# Three Binder Helices on a Phosphopantetheinyl Transferase Surface

The target is a 4'-phosphopantetheinyl transferase superfamily protein from Actinomyces; the sequence may be one domain of it.

Target: MTNLQFLIGGLTRYGLVAIESFSPLQCILFPEEIAYLEGASFARRSEFKTVRRLAAEALATLNIRRPIMVPSYGGAPTWPTEVIGSLTHCKGYAAAAIAYRAIVDAIGIDAERNIPVTSRTFQIATNKTEQEYLDTVTSIDPTITNRLLLSAKESAFKAWFPKEHKKLLLRDIRIEIHAGGSFCAKLPIGGRTCSLHYGRWMRSADLLITAFIVPSGEWPTRD

Starting minibinder: MTIQEAMDIIADKPVDSDEVRAAQAFLAANEADLDGHEDDLRALSYRILGHGSIPEFLEYIASQ

Structure prediction before any mutation:
């Protein structure tokens, strides 16, 4: 069982597919993807190939060939019409999660190594109210809370962005983290702030993984 | 100016300020030295562009 499958285990029986790798993977890229990577570093090319290989393996379990997957505006991967998914990578780890759009309305995953968050990143990503919240949270290991908060914001944003296609600052994504491996995200949807209780998180040594997955029919409707 | 100073300016000063424009130009001219700054670059991308795509952020500052 992968870390991601463990994290989202209840959802895998609804056709959610999760695949991970702790090693770089090879992937034959389409000419359009090669062109997209022009000028990219070796590390960036390796990450891209690895997550595209995981995407191909995940899609294969649904009998779907991997299409051209050039990132769209904002970096979101392009999925086949009937599929929704999310890709993530960090040092020594990559993962893909996909599902049919018929069973999942929105999905975001994020994996990060638990290294210190720079003061610059933390100030950009949080507001003062949120910083005070983190100072009072005693139920979560304080050595991971800043990195975990960032990862939760990232996975929530990745689920949100394909639905809303708007500019959103990290500090405007309010996260509440719970010791039991859940989190809530407050997100602007249709001009309203909605509290969405679809976050899951886990820790495996210095690896932090978050997932934000909204089942079909549960994405808030506009008013 | 250093890379750290440029990133601090972009993180802290008004988005349309002359200081931010100069700092962005400095980062664009020193792109080869940005390896290892991925967390901060992603955060800056969120502040400037409203998403976390580092490649789009680097392209954006190079076009300014």
């Amino acid at each position: 069982m992968t870390n991601l499958q463990f994290l989202i285990g209840g959802l895998t029986r609804y056709g959610l597919v999760a695949i991970e790798s702790f090693s770089p993977l090879q992937c034959i890229l389409f000419p359009e993807e090669i062109a997209y990577l022009e000028g990219a570093s070796f590390a960036r090319r390796s990450e891209f190939k690895t997550v595209r290989r995981l995407a191909a393996e995940a899609l294969a379990t649904l009998n779907i060939r991997r299409p051209i997957m050039v990132p769209s505006y904002g970096g979101a991967p392009t999925w086949p019409t009937e599929v929704i998914g999310s890709l993530t990578h960090c040092k020594g780890y990559a993962a893909a999660a996909i599902a049919y759009r018929a069973i999942v309305d929105a999905i975001g995953i994020d994996a990060e190594r638990n290294i210190p968050v720079t003061s610059r990143t933390f100030q950009i990503a949080t507001n003062k109210t949120e910083q005070e919240y983190l100072d009072t949270v005693t139920s979560i290991d304080p050595t991971i809370t800043n990195r975990l908060l960032l990862s939760a914001k990232e996975s929530a944003f990745k689920a949100w962005f394909p639905k809303e296609h708007k500019k959103l600052l990290l500090r405007d994504i309010r996260i509440e983290i719970h010791a039991g491996g859940s989190f809530c995200a407050k997100l602007p949807i249709g001009g309203r702030t909605c509290s969405l209780h679809y976050g899951r998180w886990m820790r495996s040594a210095d690896l932090l993984i978050t997932a934000f997955i909204v089942p079909s029919g549960e994405w808030p409707t506009r008013d | 100016m250093t890379i750290q100073e440029a990133m601090d300016i972009i993180a802290d000063k008004p988005v349309d300020s002359d200081e931010v424009r100069a700092a962005q130009a400095f980062l664009a001219a020193n792109e080869a030295d940005l390896d290892g700054h991925e967390d901060d670059l992603r955060a800056l991308s969120y502040r400037i562009l409203g998403h976390g795509s580092i490649p789009e952020f680097l392209e954006y500052i190079a076009s300014q």

Every structure here is computed, and each binding change is the shift in a structure prediction model's confidence in the interface, not a laboratory measurement.

## Helix 3 and the loop after it

The first mutant carries D39T, in helix 3 of the binder, and the prediction shows a large loss. In the parent, D39 forms a salt bridge with the target's R147. Threonine is uncharged and cannot replace that bridge, which probably contributes to the loss. The model no longer places the mutant reliably, so no new contacts can be read, and D39 stays.

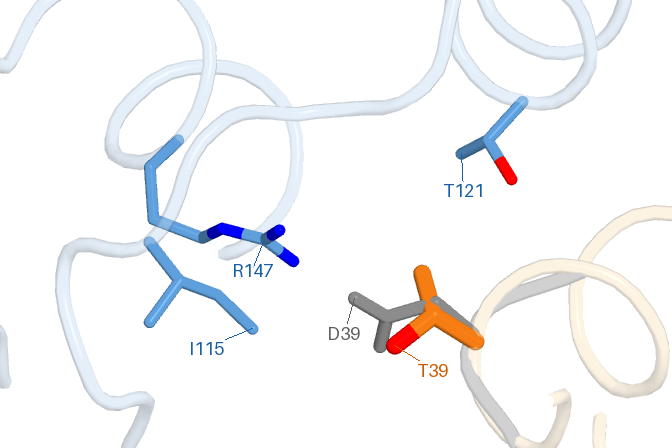
Close-up of D39T laid onto the parent's pose, with the old side chain gray, the new one orange and the target's I115, T121 and R147 blue. These views use one predicted model apiece and draw its polar contacts as dashes; the text goes by what most predictions agree on, which may be fewer bonds.

One helical turn further on, A43T also ranks far lower than the parent. The binder's A43 is a small side chain packed against T121 and I124 of the target. Threonine is larger and brings a hydroxyl group, and the likely problem is lack of room where the helix lies close to the target. Here too the predicted placement is unreliable, and the alanine is kept.

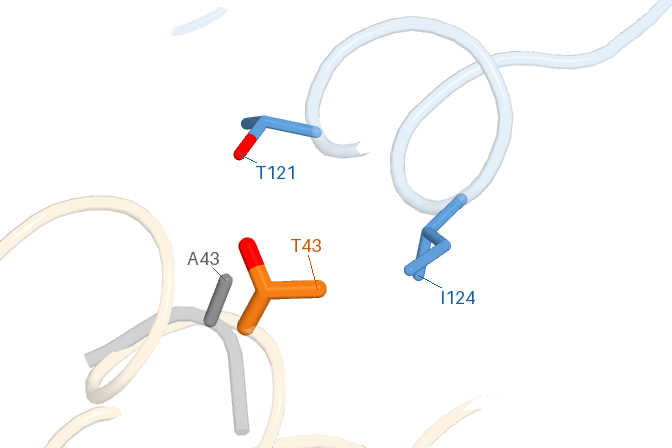
Close-up of A43T beside the target's T121 and I124.

L49F, near the end of helix 3, falls far behind in the prediction. The parent's L49 only grazes the target's Y73 and K167, so lost contacts hardly account for so large an effect. Perhaps this leucine matters more to the binder's own packing, where a bulky aromatic ring would fit poorly. The mutant has no dependable pose to test that idea, and L49 remains.

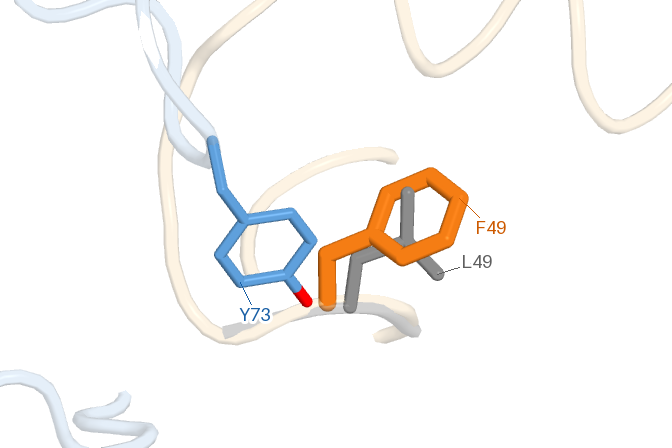
Close-up of L49F beside the target's Y73.

The next mutant joins R47E + G50L, the first in helix 3 and the second in the loop that follows. The predicted effect is strongly negative. R47 had only light contact with the target's I124 and L169, and E47 merely brushes Y73. At position 50, a backbone-to-backbone hydrogen bond with the target's L168 gives way to leucine packing on Y73, G74, F157 and F161. Yet the whole binder shifts, and helix 1 loses its contacts with R120 through Q4, M7 and A11. The new hydrophobic contact may come at the price of that anchor, though the pair cannot be separated. Neither mutation is carried forward.

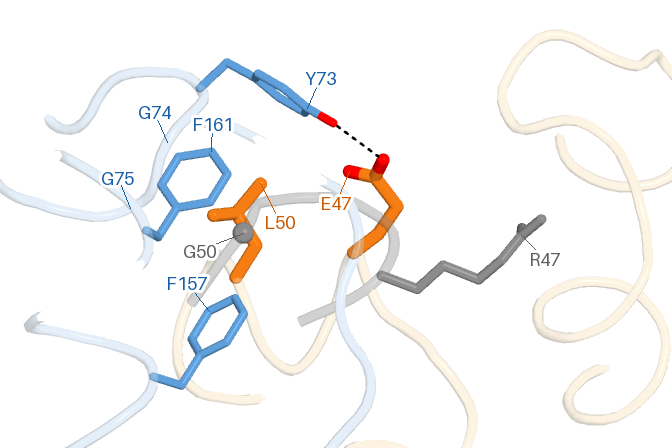
Close-up of R47E + G50L, with the parent laid onto the mutant's pose and the target's Y73, G74, G75, F157 and F161 drawn.

## Helix 3 together with helix 4

Y46H + E59R changes one residue in helix 3 and one in helix 4, and it comes out ahead in the prediction. H46 keeps the tyrosine's hydrogen bond to the target's E154 and its packing on F157 and L170, giving up only the packing on E154. E59 had no steady contact, whereas the longer R59 packs on the target's Y36 and its side chain hydrogen-bonds to that residue's backbone. The added contact at position 59 is a plausible source of the gain, but the two mutations were not tested apart. Elsewhere, R42 gains salt bridges with D110 and E112, while G50 loses its bond to L168. Both mutations enter the new parent.

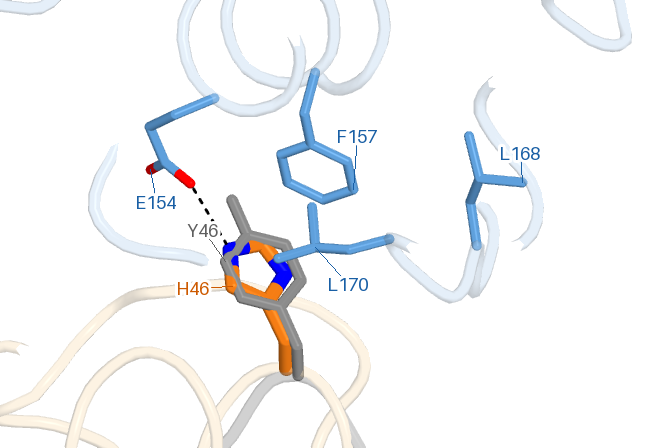
Close-up of Y46H beside the target's E154, F157, L168 and L170.

## Helix 1 at the target's R120

Q4D, near the start of helix 1, brings a further predicted gain. Q4 makes a hydrogen bond to the target's R120. D4 makes a salt bridge with the same arginine, and its backbone also hydrogen-bonds to it. Replacing a neutral side chain with a negative one opposite a positive one is the likely reason, and here the mutation stands alone. The gain comes even though R42 loses its salt bridges with D110 and E112. D4 joins H46 and R59 in the parent.

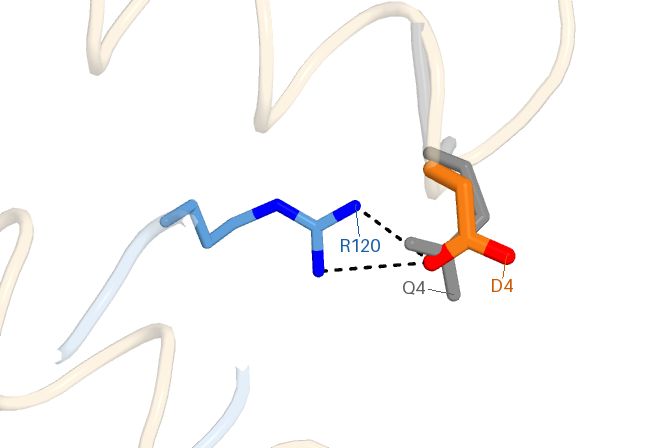
Close-up of Q4D beside the target's R120.

D12E, further along helix 1, leaves the predicted ranking about where it was. Neither D12 nor E12 holds a steady contact with the target, and both are acidic, so a neutral result is unsurprising. Small differences appear elsewhere, including the loss of R59's packing on Y36, without a visible effect on the ranking. The parent keeps D12.

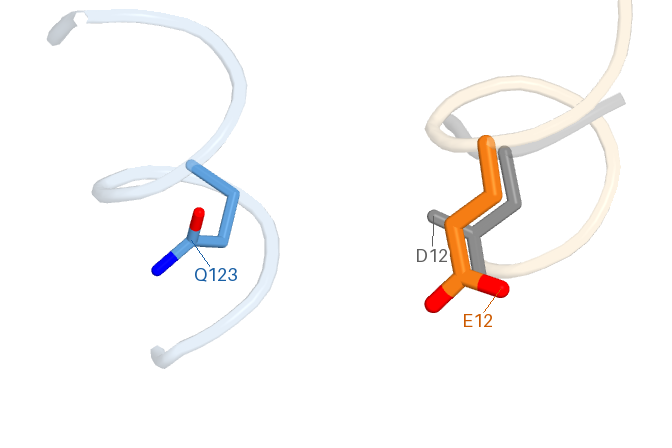
Close-up of D12E beside the target's Q123.

M7A + D8K, two neighbours in helix 1, rank far lower. In the parent, M7 packs on the target's R120 and D8 forms a salt bridge with it. A7 and K8 hardly reach that arginine, and D4 loses its backbone hydrogen bond there as well. Alanine offers less surface, and lysine sets a positive charge near another positive charge; either or both could explain the loss. New contacts from D39, L49 and E56 do not make up for it. M7 and D8 stay.

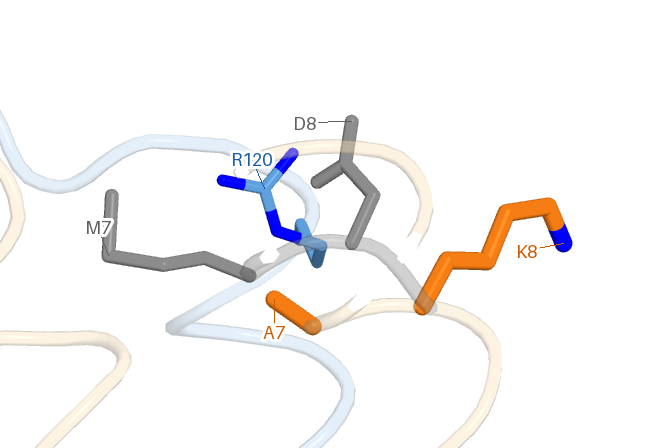
Close-up of M7A + D8K beside the target's R120.

## Helix 3, the loop and helix 4 around Y73 to G75

A43L + L58K pairs a helix 3 mutation with one in helix 4, and it falls behind the parent by a clear but not extreme margin. L43 touches more of the target than A43 did, adding A125 and L170 to T121 and I124. L58 had only light contact with R44, and K58 has none that lasts. Meanwhile D4 loses its backbone bond to R120, A11 its packing on I124, and D40 its hydrogen bond to T118. The larger side chain at 43 may disturb these neighbours, although L58K could share the blame. The parent is unchanged.

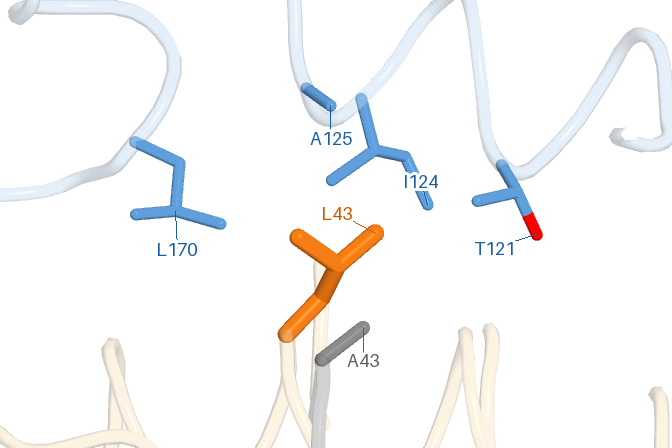
Close-up of A43L beside the target's T121, I124, A125 and L170.

With H46S + H51K, in helix 3 and the following loop, the predicted loss is large. K51 keeps the histidine's packing on the target's Y73, G74 and F157 and adds a hydrogen bond to Y73. S46 gives up more: the hydrogen bond to E154 and the packing on F157 disappear, leaving packing on L170 and a side-chain hydrogen bond to its backbone. The contacts therefore point towards position 46, where serine is small and lacks a ring, but the pair leaves this unproven. Both histidines are retained.

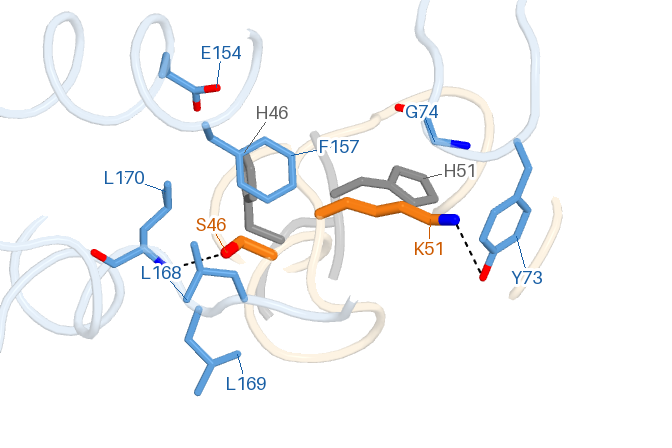
Close-up of H46S + H51K beside the target's Y73, G74, E154, F157, L168, L169 and L170.

A43E + E56P, in helices 3 and 4, is another mutant with a large predicted loss. A43 packs on the target's T121 and I124. E56 packs on Y73 and G74, and its side chain hydrogen-bonds to the backbone of G74 and G75. Proline's side chain cannot form such bonds, while glutamate at 43 is both larger and charged. Either change could do harm, and with no trustworthy placement the model cannot say which matters more. A43 and E56 remain.

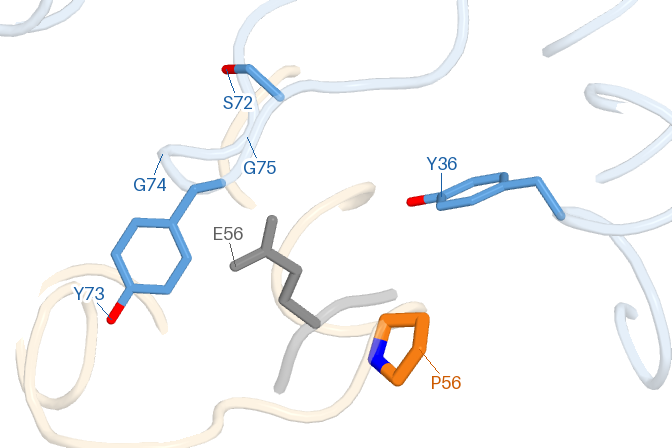
Close-up of E56P beside the target's Y36, S72, Y73, G74 and G75.

L49D returns to the end of helix 3, and it too ranks far lower than the parent. D49 loses even the light touch that L49 had. Nearby, H51 no longer packs on F157, S53 leaves G74, and E56 loses its bond to the backbone of G74. New salt bridges from R42 to D110 and E112 do not offset this. A charged side chain, like a bulky ring, may suit the binder's own packing badly at this position, though the contacts do not prove it. L49 stays.

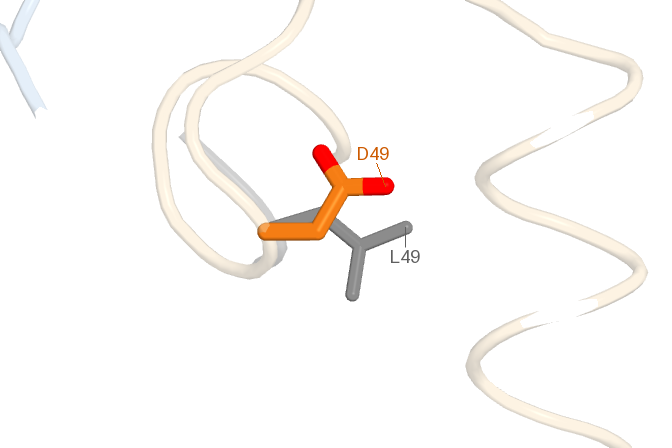
Close-up of L49D, with no target residue close enough to be drawn.

## The loop at E31 and the start of helix 4

E31I, in a loop of the binder, has next to no predicted effect. Neither glutamate nor isoleucine makes a steady contact with the target, so even a change from charged to hydrophobic goes unnoticed at the interface. The parent keeps E31.

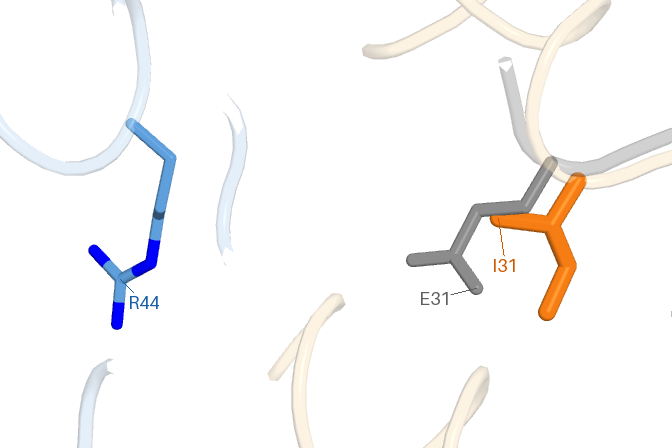
Close-up of E31I beside the target's R44.

P55A, at the start of helix 4, also ranks level with the parent. Both side chains only skim the target's Y36 and R44. R59 gains a hydrogen bond to Y36, but the ranking does not reflect it. P55 is kept.

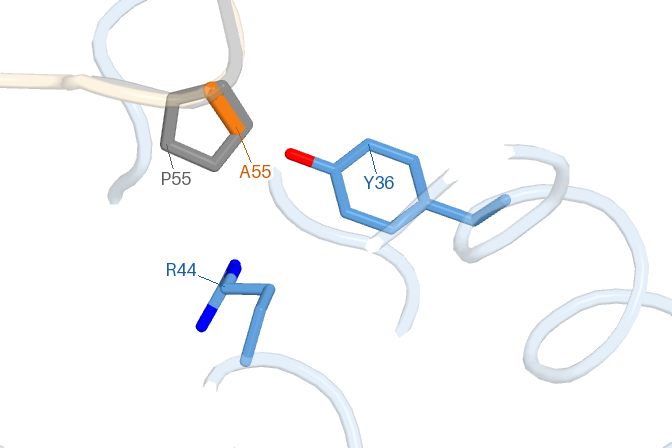
Close-up of P55A beside the target's Y36 and R44.

## The middle of helix 3

L44D produces a large predicted loss despite a seemingly favourable new contact. L44 lightly touches the target's I124, and D44 forms a salt bridge with R120. At the same time, D4 loses its backbone bond to R120, A11 leaves I124, and D40 stops packing on T118. One more acid at an arginine already served by D4, D8 and D40 may add little, while the hydrophobic leucine is gone. L44 remains.

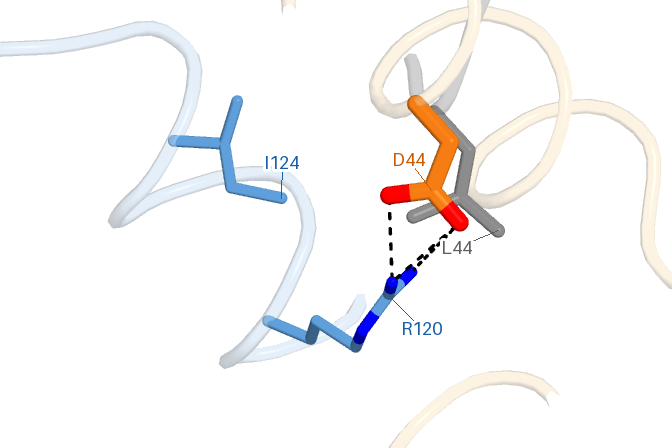
Close-up of L44D beside the target's R120 and I124.

H46E, a single mutation in helix 3, is far behind the parent in the prediction. E46 still packs on the target's L170 but loses the hydrogen bond to E154 and the packing on F157. Two acidic side chains tend to repel each other, which probably explains why glutamate does not pair with E154 as histidine does. H46 is retained.

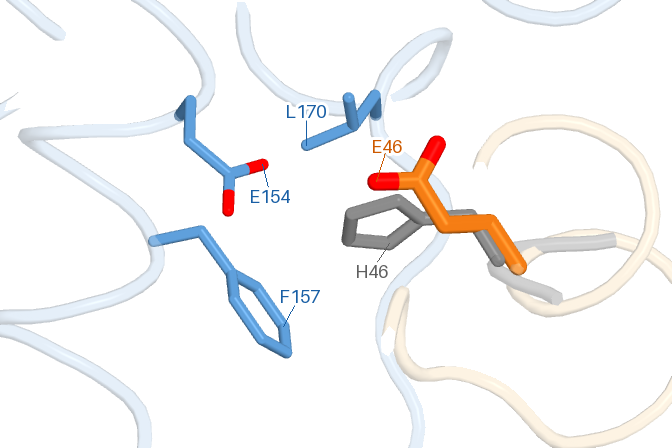
Close-up of H46E beside the target's E154, F157 and L170.

The overall best is therefore the parent carrying Q4D + Y46H + E59R, which ranks far higher than the starting design in the prediction.

Best design: MTIDEAMDIIADKPVDSDEVRAAQAFLAANEADLDGHEDDLRALSHRILGHGSIPEFLRYIASQ

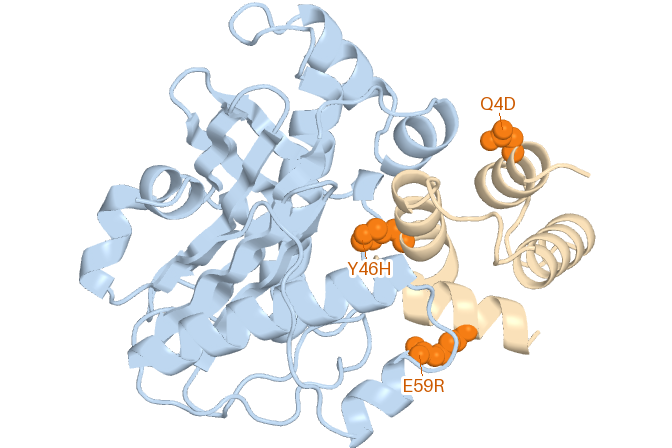
The whole final complex, with the target pale blue, the binder pale orange and the side chains that differ from the start shown as orange spheres.

## What this target wants from a binder

The predictions favor negative charge facing the target's R120. D4 is the clearest case, since Q4D was tested alone; D8 and D40 also form salt bridges there, and M7 packs alongside. More acid is not automatically better, as L44D shows. D39, opposite R147, is best left acidic.

Position 43 favors a small side chain against T121 and I124. Threonine loses on its own, and leucine and glutamate lose in pairs. Position 46 favors a ring that can also hydrogen-bond to E154 while packing on F157 and L170. Histidine and tyrosine both do this, glutamate fails alone, and serine fails alongside H51K. Leucine is favored at 44 and 49, even though neither touches the target much.

Around Y73 to G75, H51 and E56 supply packing, and E56 adds hydrogen bonds to the backbone; proline at 56 is best avoided, though it was tested only with A43E. At the Y36 edge, a long, positive R59 looks useful, with the caveat that it arrived together with Y46H. Positions 12, 31 and 55 tolerate the single changes tried, so they offer freedom but little predicted gain.